# Redesigning a nanobody against a PaaI family thioesterase

The target is a PaaI family thioesterase from Eubacteriales: MGDALVYLRNRQENGGYNGMHGLHVAAVGEGYAEVLLPASEKILNPLGDVHGGAIYTLCDVAAGTAAASRGRVGVTLSANVNYLRPGRAGEALTAVTKEIKHGRQTAVYEVEVTQGARAIASAVFTMFYVDRELKTLP

The starting nanobody, numbered sequentially along its chain, is: QVQLQESGGGLVQAGGSLRLSCKASGITGIILKMTWYRQAPGKERELVALILYDGYTETVDSVKGRFTISRDNVQNTVYLEMNNLKPEDTAVYYCNARGLYSRDSYWGQGTQVTVSS

Computed backbone of the complex, before any changes:
């Protein structure tokens, strides 16, 4: 968890749109990421459940962080998110990735979002590597 | 195999305090996340508080300010300090641990907390 976690945590938690959500990068490994979305009233939909857009952002950051853990800059090419249960207000959500494929130009990640034992969302993200290396980013 | 042992539950009057402990043994790597859950009769098991290896914590709003989670990474033990207990805190409290780079987790057997008025 040494230097890679510190670097990716700072970039992913504080960068632009991500910083607005208060996301916390809990773990980064080779093709692996765990990210938490803390409870907040700012991320609720009109019904008082966690907004699907906030859940999407959590998944996108998790997949992007997992792809970046391989040392290259990845952007989202495509994603499919299935919202399985409403996200409960007042409780943090956890996203955990599984690397399905790490290819030359693309990588595919499964993302599982939970609140405890409750399955909240399941997603598949295809990441596309751009012509940059992670260590050359500001 | 991995085993989680909770302790510290019991009967306490409203306004009182308890300290729960959960010791993990048989784990050969880093325990990334340790979590306390609780389950009252007839209700779903709900998150109470979690703590990551790096000290980051989250606590559910209903107990915020009253409960504090902490961990000892050397002993692989997580604690829940429970203050100003209320009858609605009555539940079986479960410990859960998840290893680094794993989707799998382990559960303790639970410890009963009963808060009387």
């Amino acid at each position: 968890m040494g230097d890679a976690l510190v670097y990716l945590r700072n970039r992913q938690e504080n960068g632009g749109y991500n910083g607005m959500h208060g996301l916390h990068v809990a773990a980064v490994g080779e093709g692996y990421a765990e990210v938490l979305l803390p409870a907040s009233e700012k991320i609720l939909n009109p019904l008082g459940d966690v907004h699907g857009g906030a859940i999407y952002t959590l998944c996108d950051v998790a997949a992007g962080t997992a792809a970046a853990s391989r040392g290259r800059v990845g952007v989202t090419l495509s994603a499919n998110v299935n919202y399985l249960r409403p996200g409960r207000a007042g409780e943090a959500l956890t996203a955990v990735t599984k690397e399905i494929k790490h290819g030359r130009q693309t990588a595919v990640y499964e993302v599982e979002v939970t609140q405890g034992a409750r399955a909240i969302a399941s997603a598949v993200f295809t990441m596309f590597y751009v012509d940059r290396e992670l260590k050359t980013l500001p | 195999q991995v085993q989680l042992q909770e302790s510290g539950g019991g009967l306490v009057q409203a306004g009182g305090s308890l300290r729960l402990s959960c010791k993990a043994s048989g784990i050969t790597g880093i325990i990334l996340k340790m979590t306390w859950y609780r389950q009252a009769p007839g209700k779903e098991r709900e998150l109470v508080a979690l703590i990551l290896y790096d000290g980051y914590t989250e606590t559910v709003d209903s107990v915020k300010g009253r409960f504090t989670i902490s961990r000892d990474n050397v002993q692989n033990t997580v604690y829940l300090e429970m203050n100003n207990l209320k009858p609605e805190d009555t539940a079986v409290y479960y410990c859960n641990a998840r290893g680094l780079y794993s989707r799998d987790s382990y559960w303790g057997q639970g410890t009963q907390v009963t808060v009387s008025s």

All structures and effects on binding here are computed, reflecting a prediction model's view of the interface rather than any measurement.

## Round 1: L32N/Y101G

What does pairing L32N in CDR1 with Y101G in CDR3 do? It is expected to enhance affinity, and this design becomes the current lead. Binder Leu32 rested against target Met1, Ala26, Ala27 and Glu34, whereas Asn32 hydrogen-bonds to the Ala26 backbone. Gly101 gives up tyrosine's contacts with target Val28 and Gly29 and only grazes Tyr32. An amide suits an exposed strand backbone, but neither replacement can be credited alone.

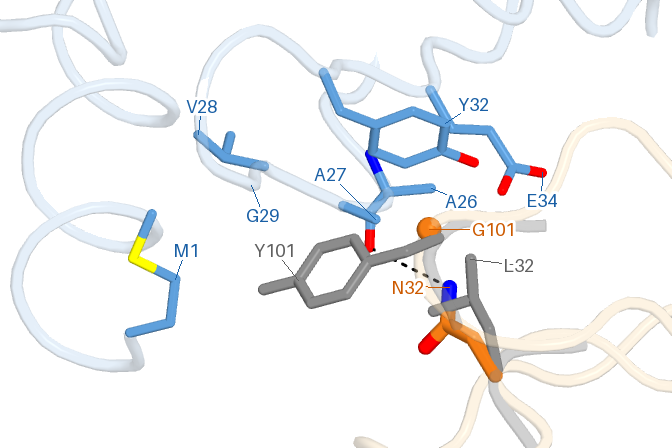
L32N/Y101G near target Ala26, Val28 and Tyr32, with old side chains gray, new ones orange and target residues blue. Here and below, any dashes link polar atoms that lie close in one sampled model; the description keeps to bonds found in a majority of the models.

## Round 2: L52F/Y56W

Can CDR2 take the larger rings of L52F/Y56W? Predicted affinity falls sharply. Binder Leu52 lay against target Ala26, and Tyr56 against His24 and Leu36. The variant cannot be placed reliably, so crowding is only a guess.

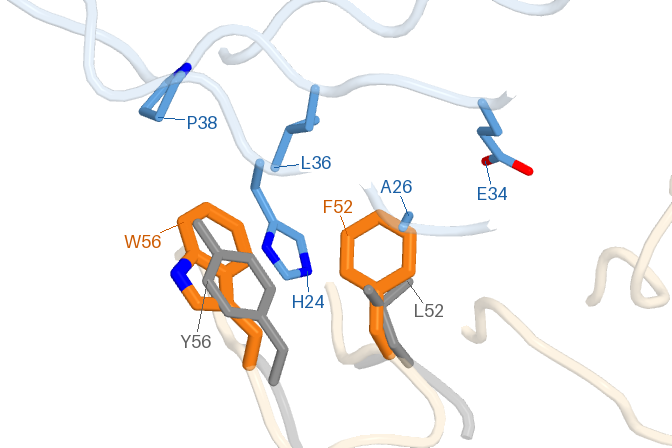
L52F/Y56W beside target His24, Ala26 and Leu36.

## Round 3: N32L/E58D

What if N32L restores the CDR1 leucine while E58D shortens a CDR2 acid? The pair is expected to reduce affinity, and its binding mode is uncertain. Leucine cannot make Asn32's side-chain hydrogen bond to target Ala26, and aspartate may fall short of target Pro38, which Glu58 touched. Either could matter.

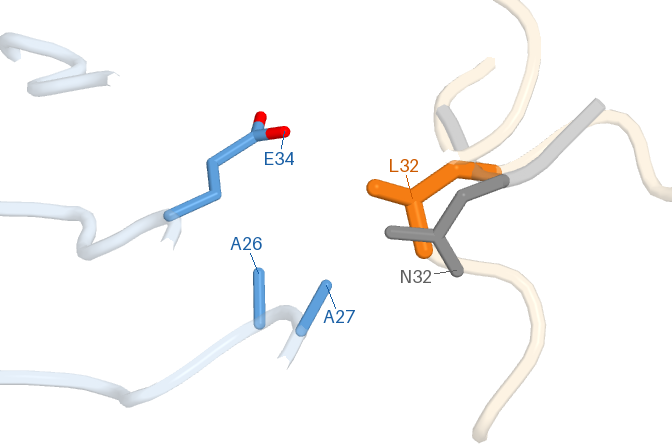
N32L near target Ala26, Ala27 and Glu34.

## Round 4: Y56W

How does Y56W fare alone? It lowers expected affinity. The new ring keeps target His24 but trades Leu36 for Pro38. Binder Asp54 and Glu58 gain hydrogen bonds, while salt bridges from binder Lys33 to target Glu34 and from binder Glu44 to target Arg118 disappear, perhaps outweighing those gains.

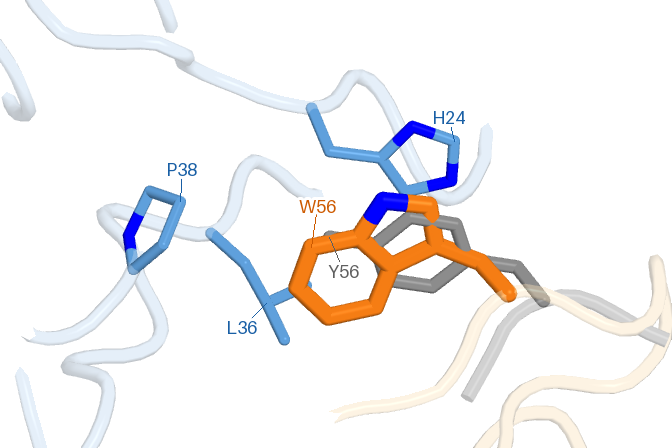
Y56W with target His24, Leu36 and Pro38.

## Round 5: R103K

Is R103K in CDR3 an even swap? A large drop in affinity is predicted. Binder Arg103 lay across target Val96 and Lys98 and formed salt bridges with Glu110 and Glu112. Lysine yields no dependable pose, suggesting that positive charge cannot stand in for arginine's broad, flat tip.

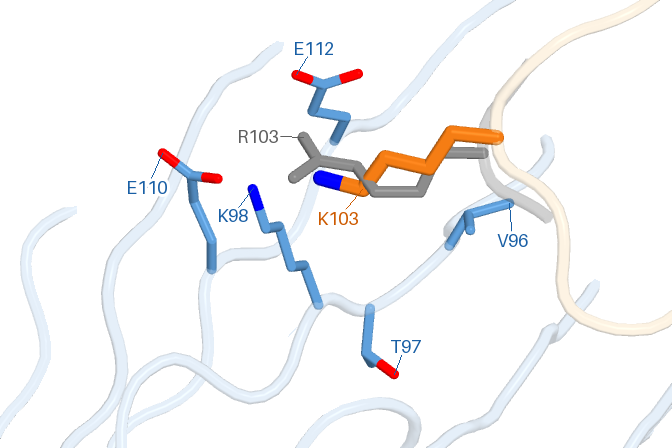
R103K near target Val96, Lys98, Glu110 and Glu112.

## Round 6: K33Y/S102M

What comes of K33Y in CDR1 with S102M in CDR3? Expected affinity is essentially unchanged, and the current lead stays. Binder Lys33 had a salt bridge to target Glu34 and a hydrogen bond to Thr94, where tyrosine simply leans on Thr94. Met102 loses serine's backbone hydrogen bond to target Tyr32. New hydrogen bonds, from binder Asn32 to target Glu34 and binder Asp54 to target His24, may compensate.

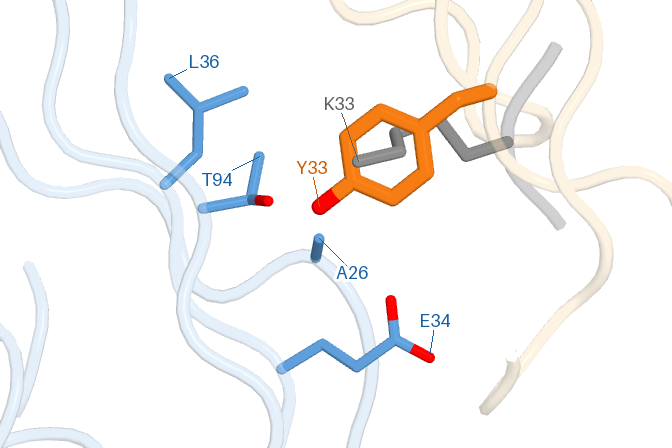
K33Y beside target Glu34 and Thr94.

## Round 7: E58L

Does E58L in CDR2 make a difference? It is expected to enhance affinity greatly, giving a new current lead. Both side chains touch target Pro38, so the contacts do not explain the gain. Plausibly, leucine is a better neighbor for a nonpolar proline ring than an acid that prefers water.

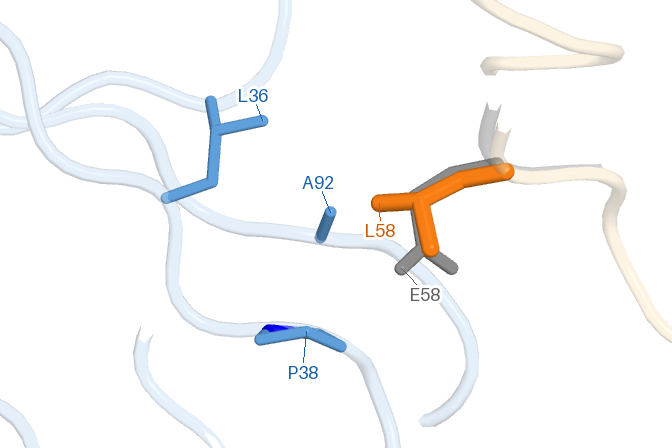
E58L with target Leu36, Pro38 and Ala92.

## Round 8: Y56Q/L100F

What happens with Y56Q in CDR2 and L100F in CDR3? Modelled affinity drops steeply, and no convincing complex emerges. Glutamine removes the binder ring that covered target His24 and Leu36, while phenylalanine adds bulk where Leu100 only brushed target Met1 and Ala27. Their effects cannot be separated.

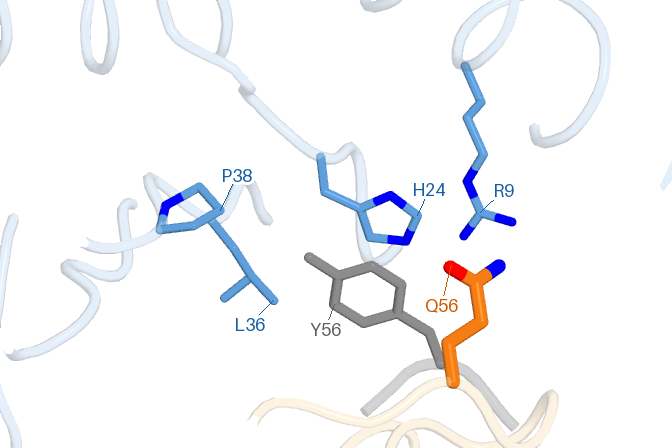
Y56Q near target His24 and Leu36, with the variant laid onto the earlier design's pose.

## Round 9: Y56D/G101K

How about adding charges with Y56D/G101K? These are expected to reduce affinity severely, leaving the pose unresolved. Aspartate seems a poor substitute for a ring against target Leu36, and lysine puts a long chain where binder Gly101 scarcely met target Tyr32.

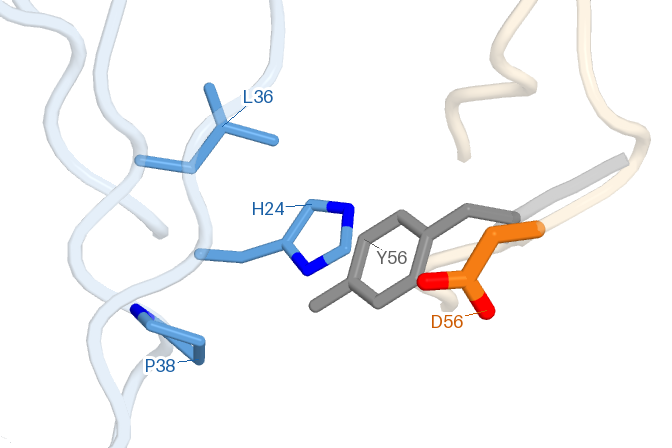
Y56D near target His24, Leu36 and Pro38, with the variant laid onto the earlier design's pose.

## Round 10: R98Q/R103V

What follows when R98Q/R103V removes two CDR3 arginines? Much weaker binding is predicted. Binder Arg98 formed a salt bridge with target Glu34, but glutamine only skims Val96. In the current lead, binder Arg103 lies on target Val96 and Lys98, close to the latter's like charge; valine keeps only Val96. Binder Lys33 also loses its bridge to Glu34, leaving that acid without either positive partner.

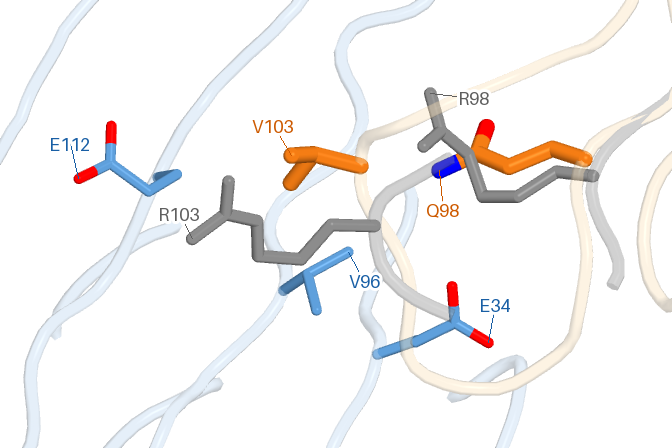
R98Q/R103V near target Glu34, Val96 and Glu112, with the old binder laid onto the new pose.

## Round 11: R98V/R103F

Does R98V/R103F play out differently? Affinity is again expected to fall a long way, this time without a trustworthy pose. Valine cannot replace binder Arg98's salt bridge to target Glu34, but the ring at 103 arrives with it, so the cause stays open.

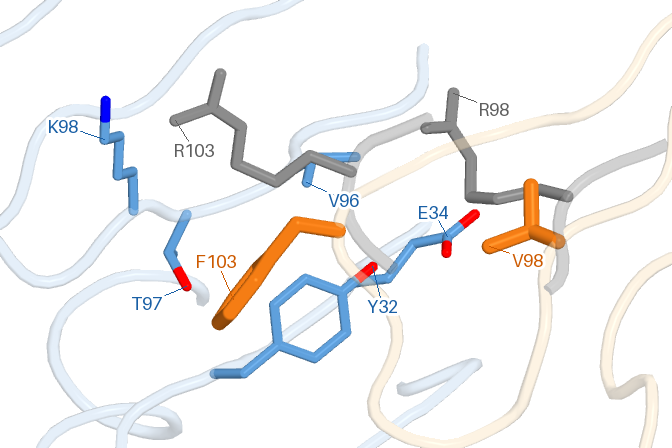
R98V/R103F near target Glu34, Val96 and Lys98.

## Round 12: R103I

What does R103I do with binder Arg98 left in place? It is expected to reduce affinity substantially. Isoleucine holds on to target Val96 but loses Lys98. Removing the neighboring like charge is apparently not enough, and a short, branched side chain may cover too little of these strands.

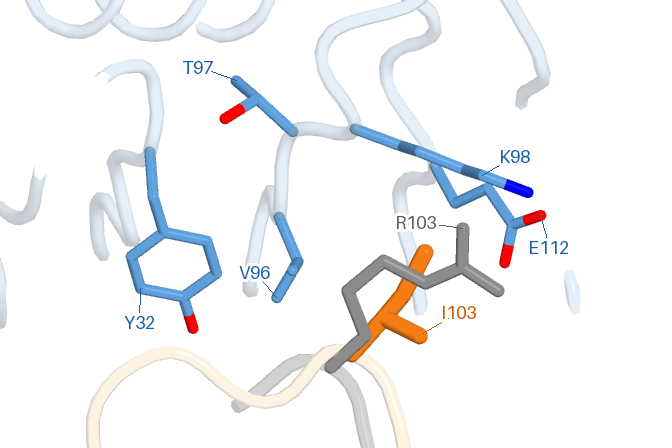
R103I beside target Val96 and Lys98.

## Round 13: Y56W/R103F

How do Y56W and R103F behave together? Predicted affinity rises, and this becomes the current lead. Binder Phe103 extends arginine's contacts with target Val96 and Lys98 to Thr97, Glu110 and Glu112, as a flat ring spanning adjacent strands can. Binder Trp56 keeps target His24 and Leu36, and Leu50 joins it on Leu36, although Leu58 leaves Pro38.

The wider footprint makes Phe103 a tempting explanation. However, round 4 tested Trp56 before Leu58 arrived, so the credit belongs to the pair.

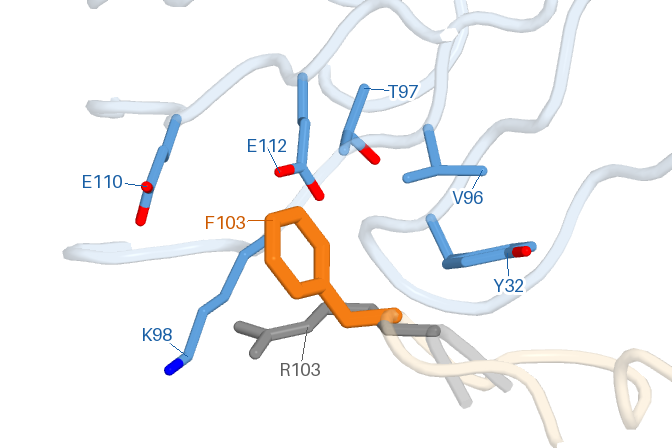
R103F with target Val96, Thr97, Lys98, Glu110 and Glu112.

## Round 14: L50A

Can CDR2 be trimmed with L50A? The computed loss of affinity is large. Binder Leu50 pressed against target Leu36, while alanine makes no lasting contact. That leucine pairing probably helps keep water out of the interface.

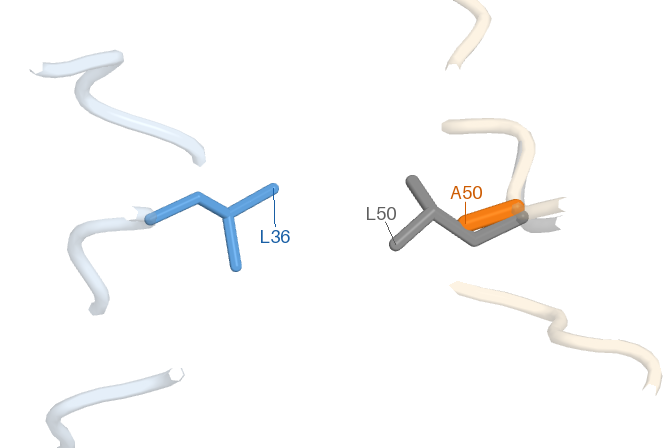
L50A beside target Leu36.

## Round 15: W56H

Will the smaller ring of W56H serve? It is expected to weaken binding markedly, and the pose becomes uncertain. Histidine is more polar than tryptophan and probably covers target His24 and Leu36 less well.

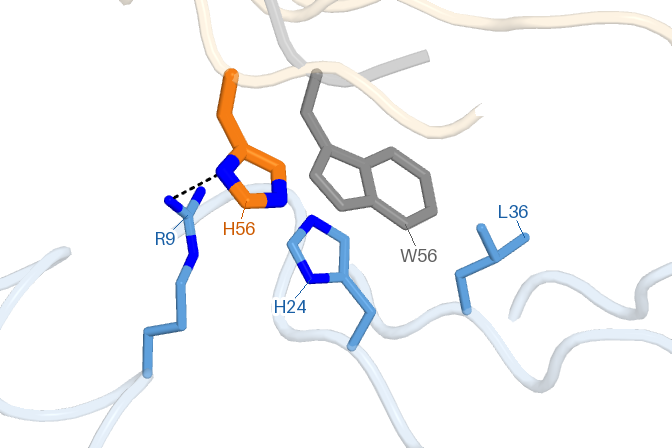
W56H near target Arg9, His24 and Leu36.

## Round 16: L52V

What is the effect of shortening CDR2's Leu52 with L52V? Expected affinity declines. Leucine sat against target Ala26, which valine hardly reaches. A new hydrogen bond from binder Tyr37 to the target's Gly116 backbone does not appear to make up for it.

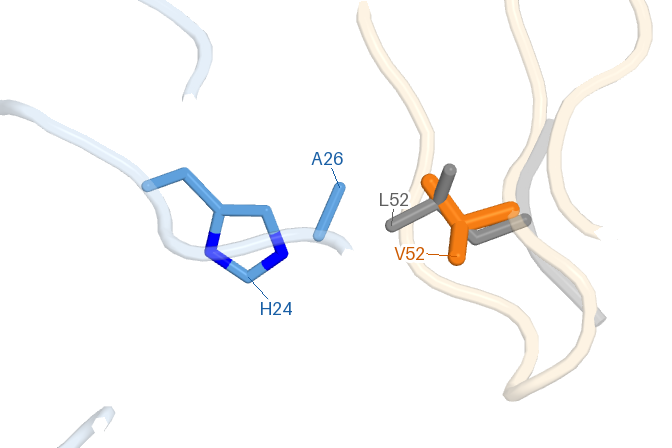
L52V near target His24 and Ala26.

## Round 17: L100G/F103K

How does CDR3 respond to L100G/F103K? The pair is expected to reduce affinity heavily. Gly100, like leucine before it, makes only glancing contact, but Lys103 retains just target Val96 from phenylalanine's broad patch. Binder Lys33 also loses target Thr94, and binder Trp107 loses Gly116 and Ala117. Lysine is the likelier cause, given round 5, though glycine may loosen the loop.

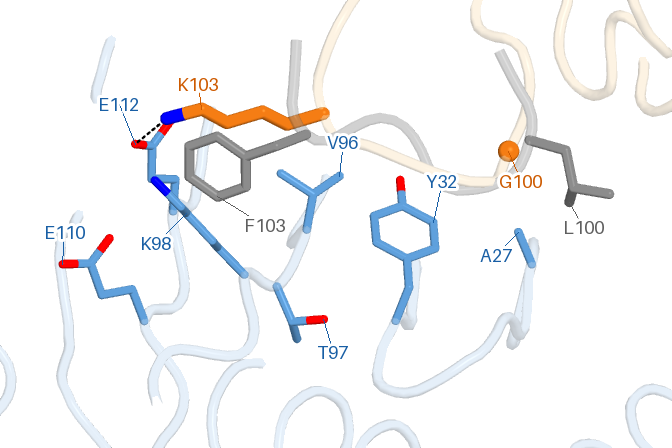
L100G/F103K near target Ala27, Val96, Lys98 and Glu112.

## The resulting design

The best design comes from round 13 and carries L32N/Y56W/E58L/Y101G/R103F. Its interface is modelled with confidence, and it is expected to bind far more strongly than the starting nanobody.

Its sequence is: QVQLQESGGGLVQAGGSLRLSCKASGITGIINKMTWYRQAPGKERELVALILYDGWTLTVDSVKGRFTISRDNVQNTVYLEMNNLKPEDTAVYYCNARGLGSFDSYWGQGTQVTVSS

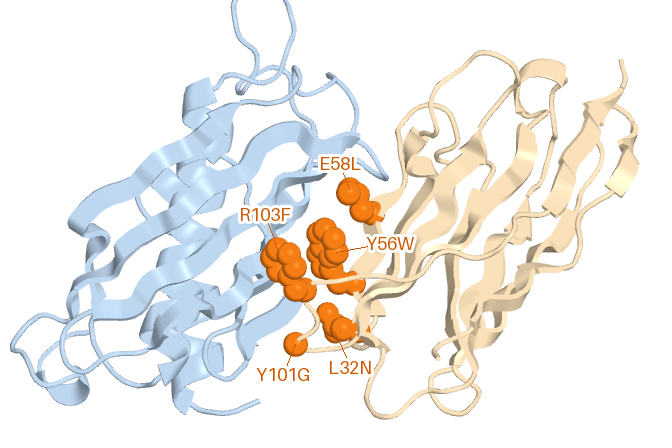
The whole final complex, with the target pale blue, the binder pale orange and side chains that differ from the start as orange spheres.

## What this target wants

The predictions favor nonpolar cover from CDR2: leucine at binder position 50 against target Leu36, leucine at 52 reaching Ala26, and tyrosine or tryptophan at 56 over His24 and Leu36. Leucine beats glutamate at 58, although its contact with target Pro38 does not persist.

At binder position 103 they favor a broad, flat side chain across target Val96 and Lys98, either arginine or, alongside Trp56, phenylalanine. Binder Arg98 and Lys33 pair with target Glu34. Both variants lacking Arg98 fare badly, though each also changes 103, while Lys33 appears more replaceable. Binder Asn32, bonded to the target's Ala26 backbone, is favored together with Gly101.

Around this core, binder Asp54 pairs with target Arg9, and framework Glu44 with Arg88 and Arg118. Framework Tyr37, Leu47 and Trp107 add packing, though none of these supporting positions is varied.

The predictions argue against shortening 50 or 52, placing smaller polar residues at 56, or using lysine or short, branched side chains at 103.